Reading a nanobody interface one swap at a time: a binder for immunity protein 53

The target is immunity protein 53 from Hyphomicrobiales, possibly one domain of it: MDLRWSINLLEDGAVVTQDGEYLGTWGIDESDAIYEFTPDGAADPLLCSGFVKFLCDHIKQWHSQQQSGGA
The starting binder is a nanobody, a single antibody domain: QVQLVESGGGLVQAGGSLRLACIASGRSISDFNVAWFRQAPGKEREFVAAIFRIAGATYYGESVKGRFTISRDNAKNTVYLQMNRLKPEDTAVYFCAANDDDVMIIGDPNAYDFWGQGTQVTVSS

The predicted pose of the binder on its target:
């Protein structure tokens, strides 16, 4: 599997960073038109978009915010 | 710029139904992700339901799943919230909110730029 981008949406539904950190799952809604991101540990989707690029950009932004309180 | 006005609130007995409307002016409602939030006295705003502007995907808060239905009527420039099997716990001021982002942050009130003034729903036991 090629982890080419900052956020990678894998065919098995995993969402991983370029370094291989697992962030949660992605999927397509009932209409087959909307991509959804559910963070690891969450019961419901957090983000949705009609465009994979915009979804990934927002996942990256969300992930950065989660790390602001790190170390 | 868009303006949102809620209507359809009122007093209803437990087990009853109401339909709220969020009427947009200034711009077409079809340009927006639209959500309903509610706030009971002394509590924080709670996510109720949302409809995404593309393809009309819908999302619901856990406490209302199966009882409430969000829908959009572009011809009337309106988003509706159909509320069935109402409980006293549904008593709150209901707010309509919108943004025109390509990504919807589902359930976060801080993600919405435009807000209505709210409409009171009171459910008596």
């Amino acid at each position: 599997m090629d982890l080419r981008w900052s956020i990678n949406l894998l065919e098995d539904g995993a969402v991983v960073t370029q370094d291989g950190e697992y962030l949660g799952t992605w999927g397509i809604d009932e209409s087959d038109a909307i991509y959804e991101f559910t963070p690891d540990g969450a019961a419901d989707p957090l983000l949705c978009s009609g465009f994979v690029k915009f979804l990934c950009d927002h996942i990256k932004q969300w992930h950065s915010q989660q790390q602001s309180g790190g170390a | 710029q868009v303006q949102l006005v809620e209507s359809g609130g009122g007093l209803v007995q437990a087990g009853g139904s109401l339909r709220l409307a969020c009427i947009a002016s200034g711009r077409s409602i079809s340009d927006f992700n639209v959500a309903w939030f509610r706030q009971a006295p002394g509590k924080e705003r709670e996510f109720v339901a949302a409809i995404f502007r593309i393809a009309g995907a819908t999302y619901y808060g856990e406490s209302v799943k199966g009882r409430f239905t969000i829908s959009r009527d572009n011809a009337k420039n309106t988003v509706y919230l159909q509320m069935n099997r109402l409980k006293p716990e549904d008593t709150a001021v209901y707010f309509c909110a919108a943004n025109d982002d390509d990504v919807m942050i589902i359930g976060d009130p801080n993600a919405y730029d435009f807000w209505g003034q709210g409409t009171q729903v009171t459910v008596s036991s």

Residues are numbered straight along each chain as shown, not by an antibody scheme. Every structure and every outcome below is computed; nothing here has been measured in the laboratory.

The binder sits on a mostly oily patch of the target. Strand residues I34, L46, L47 and C48 supply much of it, with F51 in a loop and F54 and H58 on a helix. Polar features lie among them: S49, the acid E36 on a strand and the acid D44 in a loop.

The starting binder covers this patch with two loops. From CDR2, F52 lies against I34, C48 and S49, while Y59 hydrogen-bonds to E36. From CDR3, V103, M104, I105 and I106 cover the strand from P45 to S49, and V103 also reaches F54 and H58. Backbone hydrogen bonds tie D102 to S49, M104 to C48 and I106 to L46. In the framework, K65 forms a salt bridge with D44, while E62 sits near that same acid with like charge.

Is binding to the target preserved, improved, or reduced following D102F? In CDR3, D102 touches the target's F54 and hydrogen-bonds to S49 through its backbone.

Prediction: Preserved. The working design stays as it is. F102 keeps the backbone bond and touches F51 as well as F54. An aromatic ring suits these two phenylalanines, but the added contact brings no clear gain.

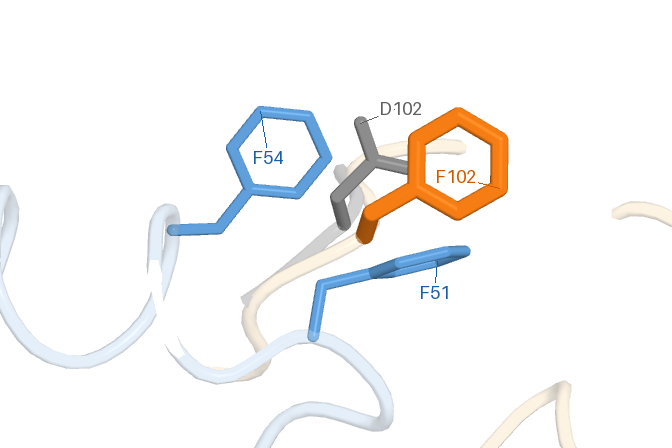
D102F in close-up, with the old side chain in gray, the new one in orange and the target's F51 and F54 in blue. These views use one predicted model apiece and draw its polar contacts as dashes; the text goes by what most predictions agree on, which may be fewer bonds.

Does the I54R, A55N, I105V variant bind the target less well than the working design? In CDR2, I54 and A55 both rest on the target's I34; in CDR3, I105 rests on L47.

Prediction: Yes, far less well, so the working design stands. The model finds no reliable placement for the new residues. Putting charge and polarity near oily I34 may hurt, but three swaps arrive together and none can be singled out.

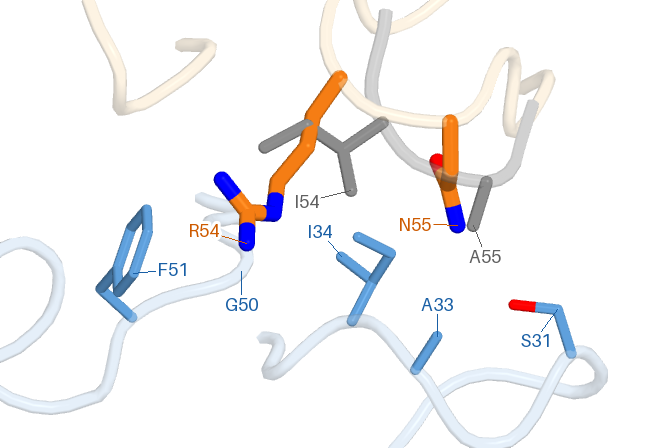
I54R and A55N in close-up, with the target's S31, A33, I34, G50 and F51.

Suppose someone swaps in F52I. Would that be an upgrade for binding? F52, in CDR2, lies against the target's I34, C48 and S49.

Prediction: No, a large downgrade, and F52 stays. No dependable pose emerges for I52. Isoleucine is still oily, so the likely loss is the broad, flat aromatic ring.

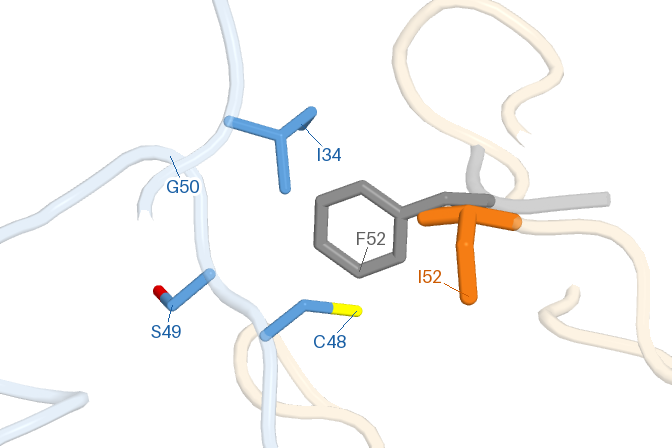
F52I in close-up, with the target's I34, C48, S49 and G50.

Is binding to the target preserved, improved, or reduced following V103S? V103, in CDR3, touches the target's L47, S49, F54 and H58.

Prediction: Reduced, plainly, and V103 is kept. The position of S103 is too uncertain to read. Serine is smaller and more polar than valine, which probably makes it a poorer partner for L47 and F54.

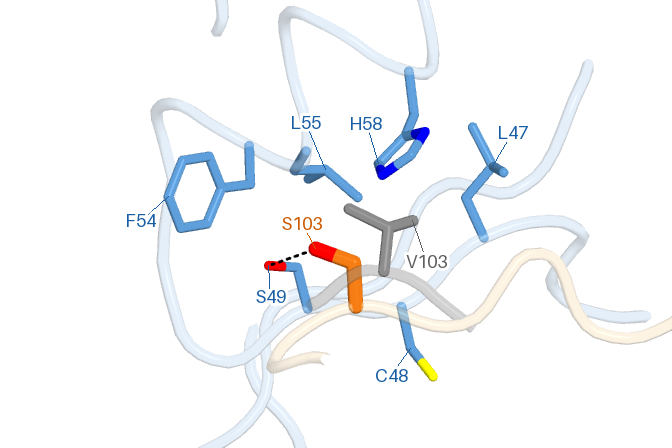
V103S in close-up, with the target's L47, C48, S49, F54, L55 and H58.

Does the I54L variant bind the target less well than the working design? I54 rests on the target's I34.

Prediction: No, about as well, so the working design is unchanged. L54 only grazes I34, while the binder's Y59 gains contact with the target's P45. Leucine and isoleucine are equally oily and alike in size, which fits the small effect.

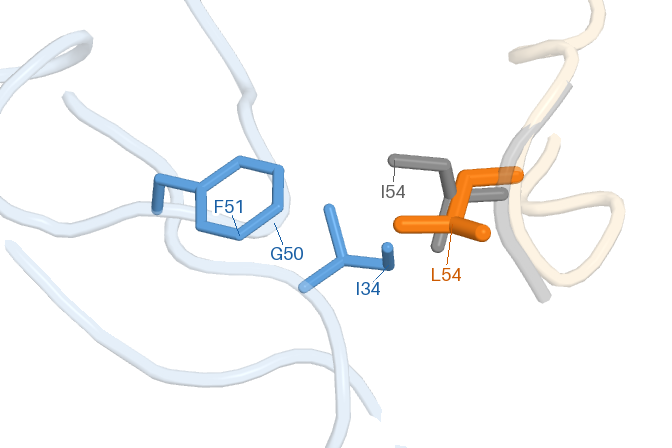
I54L in close-up, with the target's I34, G50 and F51.

Suppose someone swaps in I106T. Would that be an upgrade for binding? I106, near the far end of CDR3's contact stretch, covers the target's P45, L46 and C48 and shares a backbone-to-backbone hydrogen bond with L46.

Prediction: No, a large downgrade, and I106 remains. The model no longer places this residue with confidence. Threonine brings a polar hydroxyl and less oily surface, a likely poor match for this part of the strand.

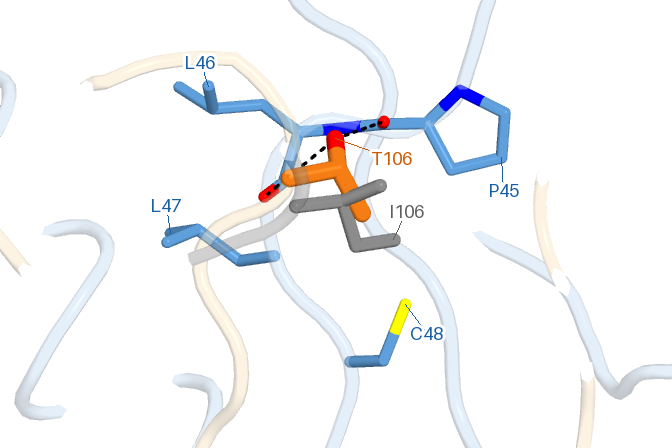
I106T in close-up, with the target's P45, L46, L47 and C48.

Is binding to the target preserved, improved, or reduced following I105F? I105 rests on the target's L47.

Prediction: Reduced, plainly, and the working design keeps I105. F105 has no trustworthy pose. Since phenylalanine is also oily, its larger size may be the problem, though no contacts are available to confirm that.

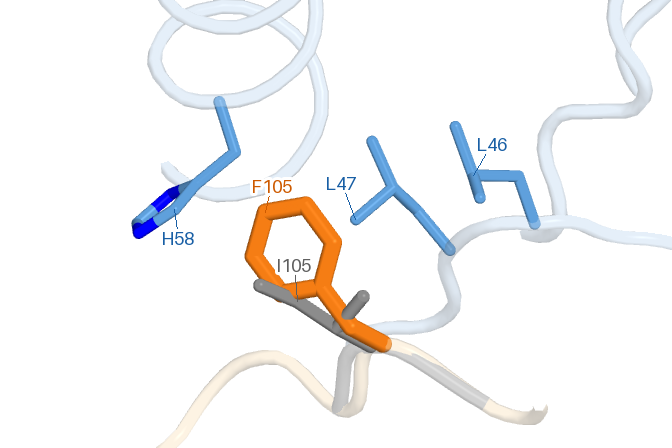
I105F in close-up, with the target's L46, L47 and H58.

Does the G56D variant bind the target less well than the working design? G56, in CDR2, has no steady contact with the target.

Prediction: No, it binds better, and D56 joins the working design. The new residue has no steady target contact either, so the contacts do not explain the gain.

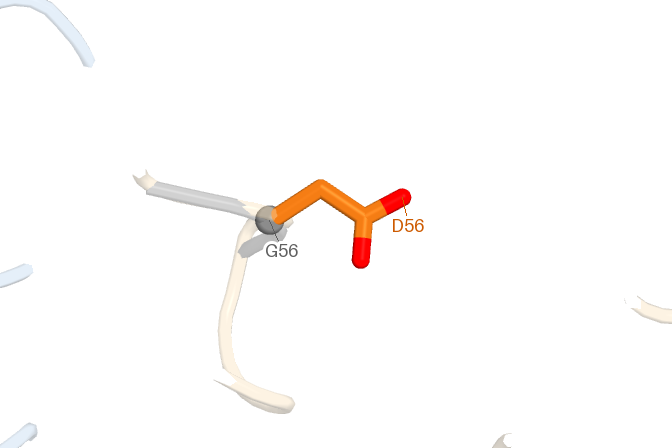
G56D in close-up, with no target residue close enough to be drawn.

Suppose someone swaps in I54D, V103L and I105V together. Would that be an upgrade for binding? I54 rests on the target's I34, V103 touches L47, S49, F54 and H58, and I105 rests on L47.

Prediction: No, a large downgrade; the working design, with D56, stands. None of the three new residues is placed reliably. A negative charge near I34 is one possible cost, but the trio cannot be untangled.

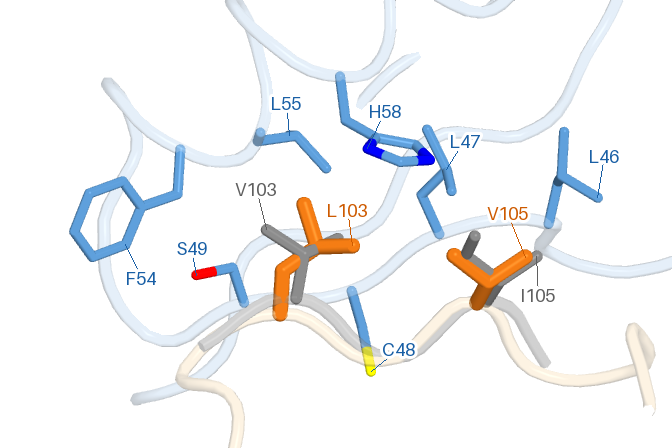
V103L and I105V in close-up, with the target's L46, L47, C48, S49, F54, L55 and H58.

Is binding to the target preserved, improved, or reduced following R53G? R53, in CDR2 beside F52, makes no steady contact with the target.

Prediction: Reduced, and by a large margin, so R53 stays. The model gives no firm position for G53. Lost contacts cannot account for this; glycine's extra flexibility might unsettle the loop, but that is only a guess.

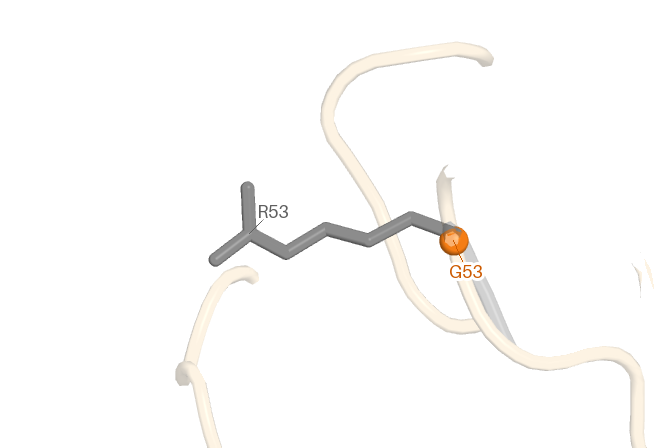
R53G in close-up, with no target residue close enough to be drawn.

Does the F52S, A57G, D102Y variant bind the target less well than the working design? F52 lies against the target's I34, C48 and S49; A57, also in CDR2, just reaches D29 and I34; D102 touches F54 and holds S49 through its backbone.

Prediction: Yes, far less well, and all three swaps are dropped. No new contacts can be read with confidence. Replacing an aromatic ring with small, polar serine is a plausible cost, but the shares of the three swaps are unknown.

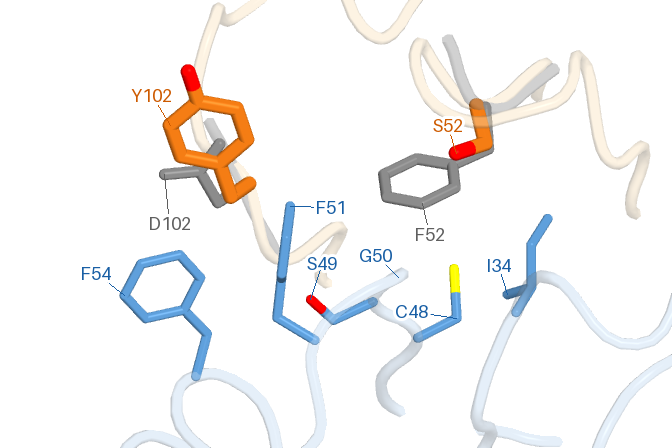
F52S and D102Y in close-up, with the target's I34, C48, S49, G50, F51 and F54.

Suppose someone swaps in F52N, M104A and I105V together. Would that be an upgrade for binding? F52 meets the target's I34, C48 and S49; M104 touches C48 and bonds to it backbone to backbone; I105 rests on L47.

Prediction: No, a large downgrade, and the working design is retained. The model leaves all three positions unresolved. Oily surface shrinks at each of them, which may add up, but no single swap can be blamed.

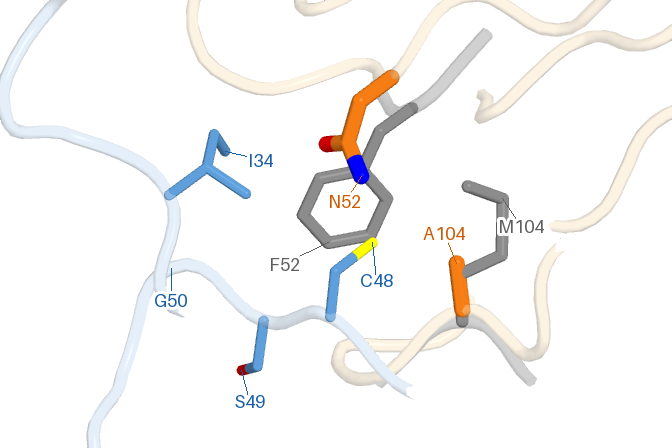
F52N and M104A in close-up, with the target's I34, C48, S49 and G50.

Is binding to the target preserved, improved, or reduced following F52A? This tests F52 alone again, with its contacts to the target's I34, C48 and S49.

Prediction: Reduced, plainly, so F52 stays. A52 merely brushes I34, and the neighboring A55 loses its own contact there. Alanine has no ring to cover the patch, the likely reason for the loss. Why isoleucine fares even worse here is not clear from the contacts.

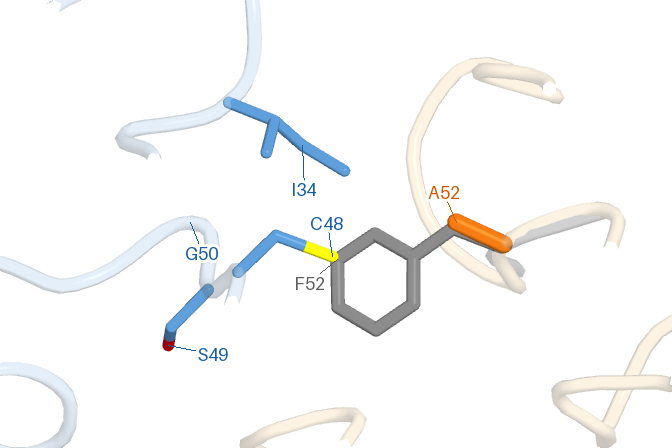
F52A in close-up, with the target's I34, C48, S49 and G50.

Does the N99D, D102F, I105R variant bind the target less well than the working design? All three positions are in CDR3. N99 has no steady target contact, D102 touches the target's F54 and bonds to S49 through its backbone, and I105 rests on L47.

Prediction: No, it binds better, and all three swaps enter the working design. F102 touches F51 and F54 and keeps the backbone bond, R105 still rests on L47, D99 makes no steady contact, and A57 now reaches I34. Arginine's long carbon chain may let it stay against L47. The gain belongs to the set, not to any one member.

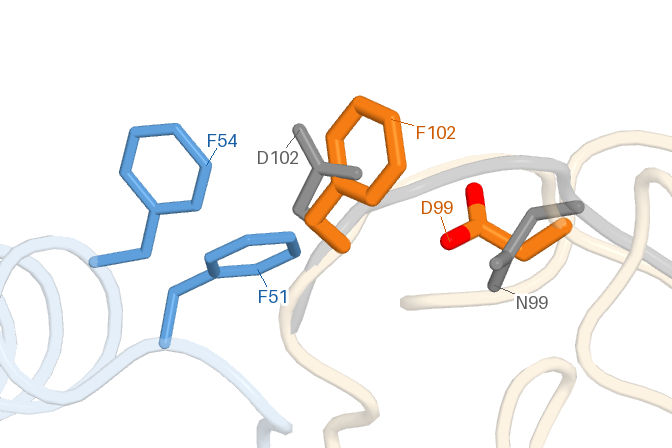
N99D and D102F in close-up, with the target's F51 and F54.

Suppose someone swaps in F102Y, R105K and I106V together. Would that be an upgrade for binding? F102 touches the target's F51 and F54 and bonds to S49 through its backbone; R105 rests on L47; I106 covers P45, L46, L47 and C48, with its backbone bond to L46.

Prediction: No, a large downgrade, and the working design is unchanged. No confident placement survives at these positions. Each swap is chemically mild, so the size of the drop is surprising, and its source cannot be assigned.

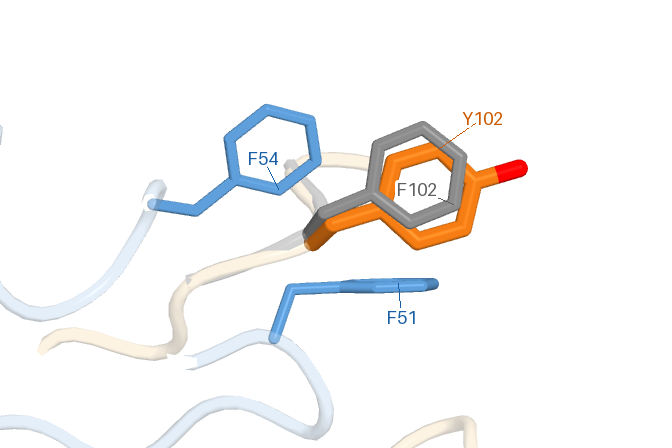
F102Y in close-up, with the target's F51 and F54.

Is binding to the target preserved, improved, or reduced following I54N? In the current working design, I54 touches the target's I34 and F51.

Prediction: Improved, and N54 is carried forward. N54 makes no steady contact with the target, so the gain comes despite lost oily contact. The contacts offer no reason for it.

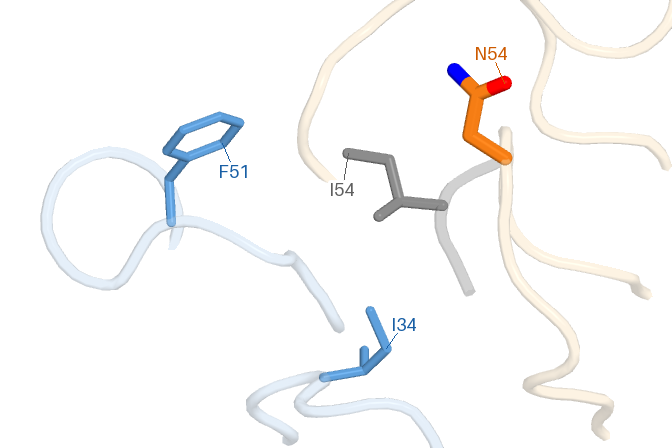
I54N in close-up, with the target's I34 and F51.

Does the F102Y variant bind the target less well than the working design? F102 touches the target's F51 and F54 and bonds to S49 through its backbone.

Prediction: No, about as well, so F102 simply stays. Y102 reproduces every one of those contacts. Both side chains are aromatic, which probably matters more here than the added hydroxyl.

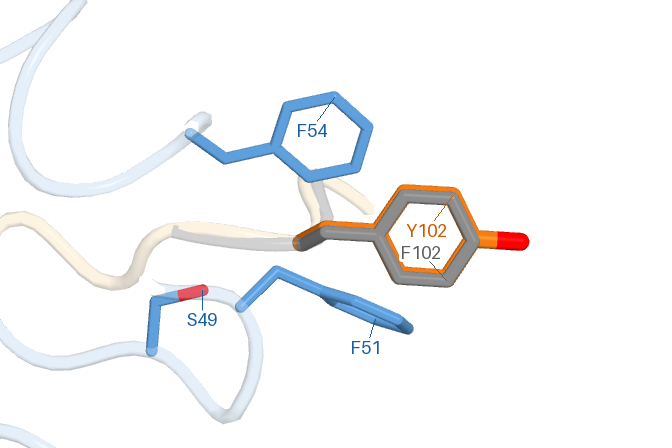
F102Y in close-up, with the target's S49, F51 and F54.

Suppose someone swaps in D56G, restoring the original glycine. Would that be an upgrade for binding? D56 has no steady target contact.

Prediction: No, more of a wash, and D56 remains. G56 makes no steady contact either. The benefit seen when aspartate first arrived does not show clearly in this later background.

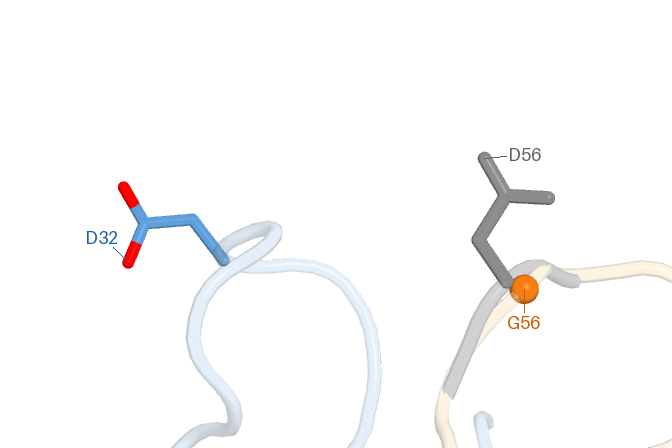
D56G in close-up, with the target's D32.

Is binding to the target preserved, improved, or reduced following F52Y, Y59L and F102K together? F52 meets the target's I34, C48 and S49; Y59 touches E36 and C48 and hydrogen-bonds to E36; F102 touches F51 and F54 and bonds to S49 through its backbone.

Prediction: Reduced, by a large margin, and the working design stands. The new residues have no reliable pose. Leucine cannot make a side-chain hydrogen bond to E36, and lysine lacks an aromatic ring for F51 and F54; either could contribute, but the effects are not separated.

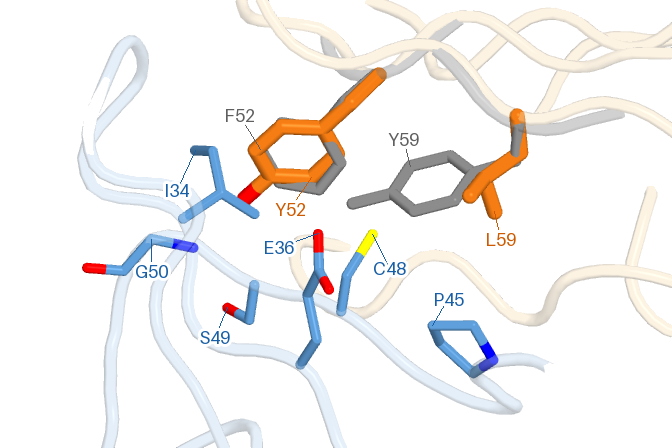
F52Y and Y59L in close-up, with the variant laid onto the earlier design's pose and the target's I34, E36, P45, C48, S49 and G50 shown.

The best design overall carries I54N, G56D, N99D, D102F and I105R, and is predicted to bind far better than the start: QVQLVESGGGLVQAGGSLRLACIASGRSISDFNVAWFRQAPGKEREFVAAIFRNADATYYGESVKGRFTISRDNAKNTVYLQMNRLKPEDTAVYFCAADDDFVMRIGDPNAYDFWGQGTQVTVSS

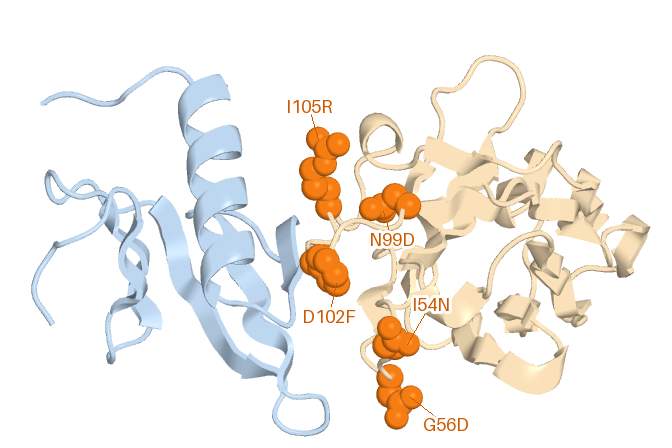
The whole final complex, with the target in pale blue, the binder in pale orange and the side chains that differ from the start as orange spheres.

Its modelled interface, held with moderate confidence, keeps the original core and adds a hydrogen bond from the binder's D101 to the target's H58.

What does this target want from a binder? The predictions favor a phenylalanine at 52, against I34, C48 and S49: isoleucine and alanine each lose on their own, and tyrosine is tried only in company. They favor compact, oily side chains at 103, against L47 and F54, and at 106, against P45, L46 and C48. Serine at 103 and threonine at 106 are the polar swaps to avoid.

Position 102 is more forgiving. Aspartate and phenylalanine rank alike in the starting background, as do phenylalanine and tyrosine later, and the backbone bond to S49 persists throughout these single swaps. At 105, phenylalanine alone is unfavorable, while arginine is accepted within a winning set; valine and lysine appear only in losing groups, so their own effects stay open.

Y59, beside E36, and M104, beside C48, are sensible to keep, though neither is tested alone. K65 offers a positive charge to D44 and is never varied.

Finally, touching the target is not the whole story. Asparagine at 54 gives up contact and still ranks better, whereas R53 touches nothing steadily yet its loss to glycine is severe. The predictions favor guarding the oily core first, then testing the loop positions around it one at a time.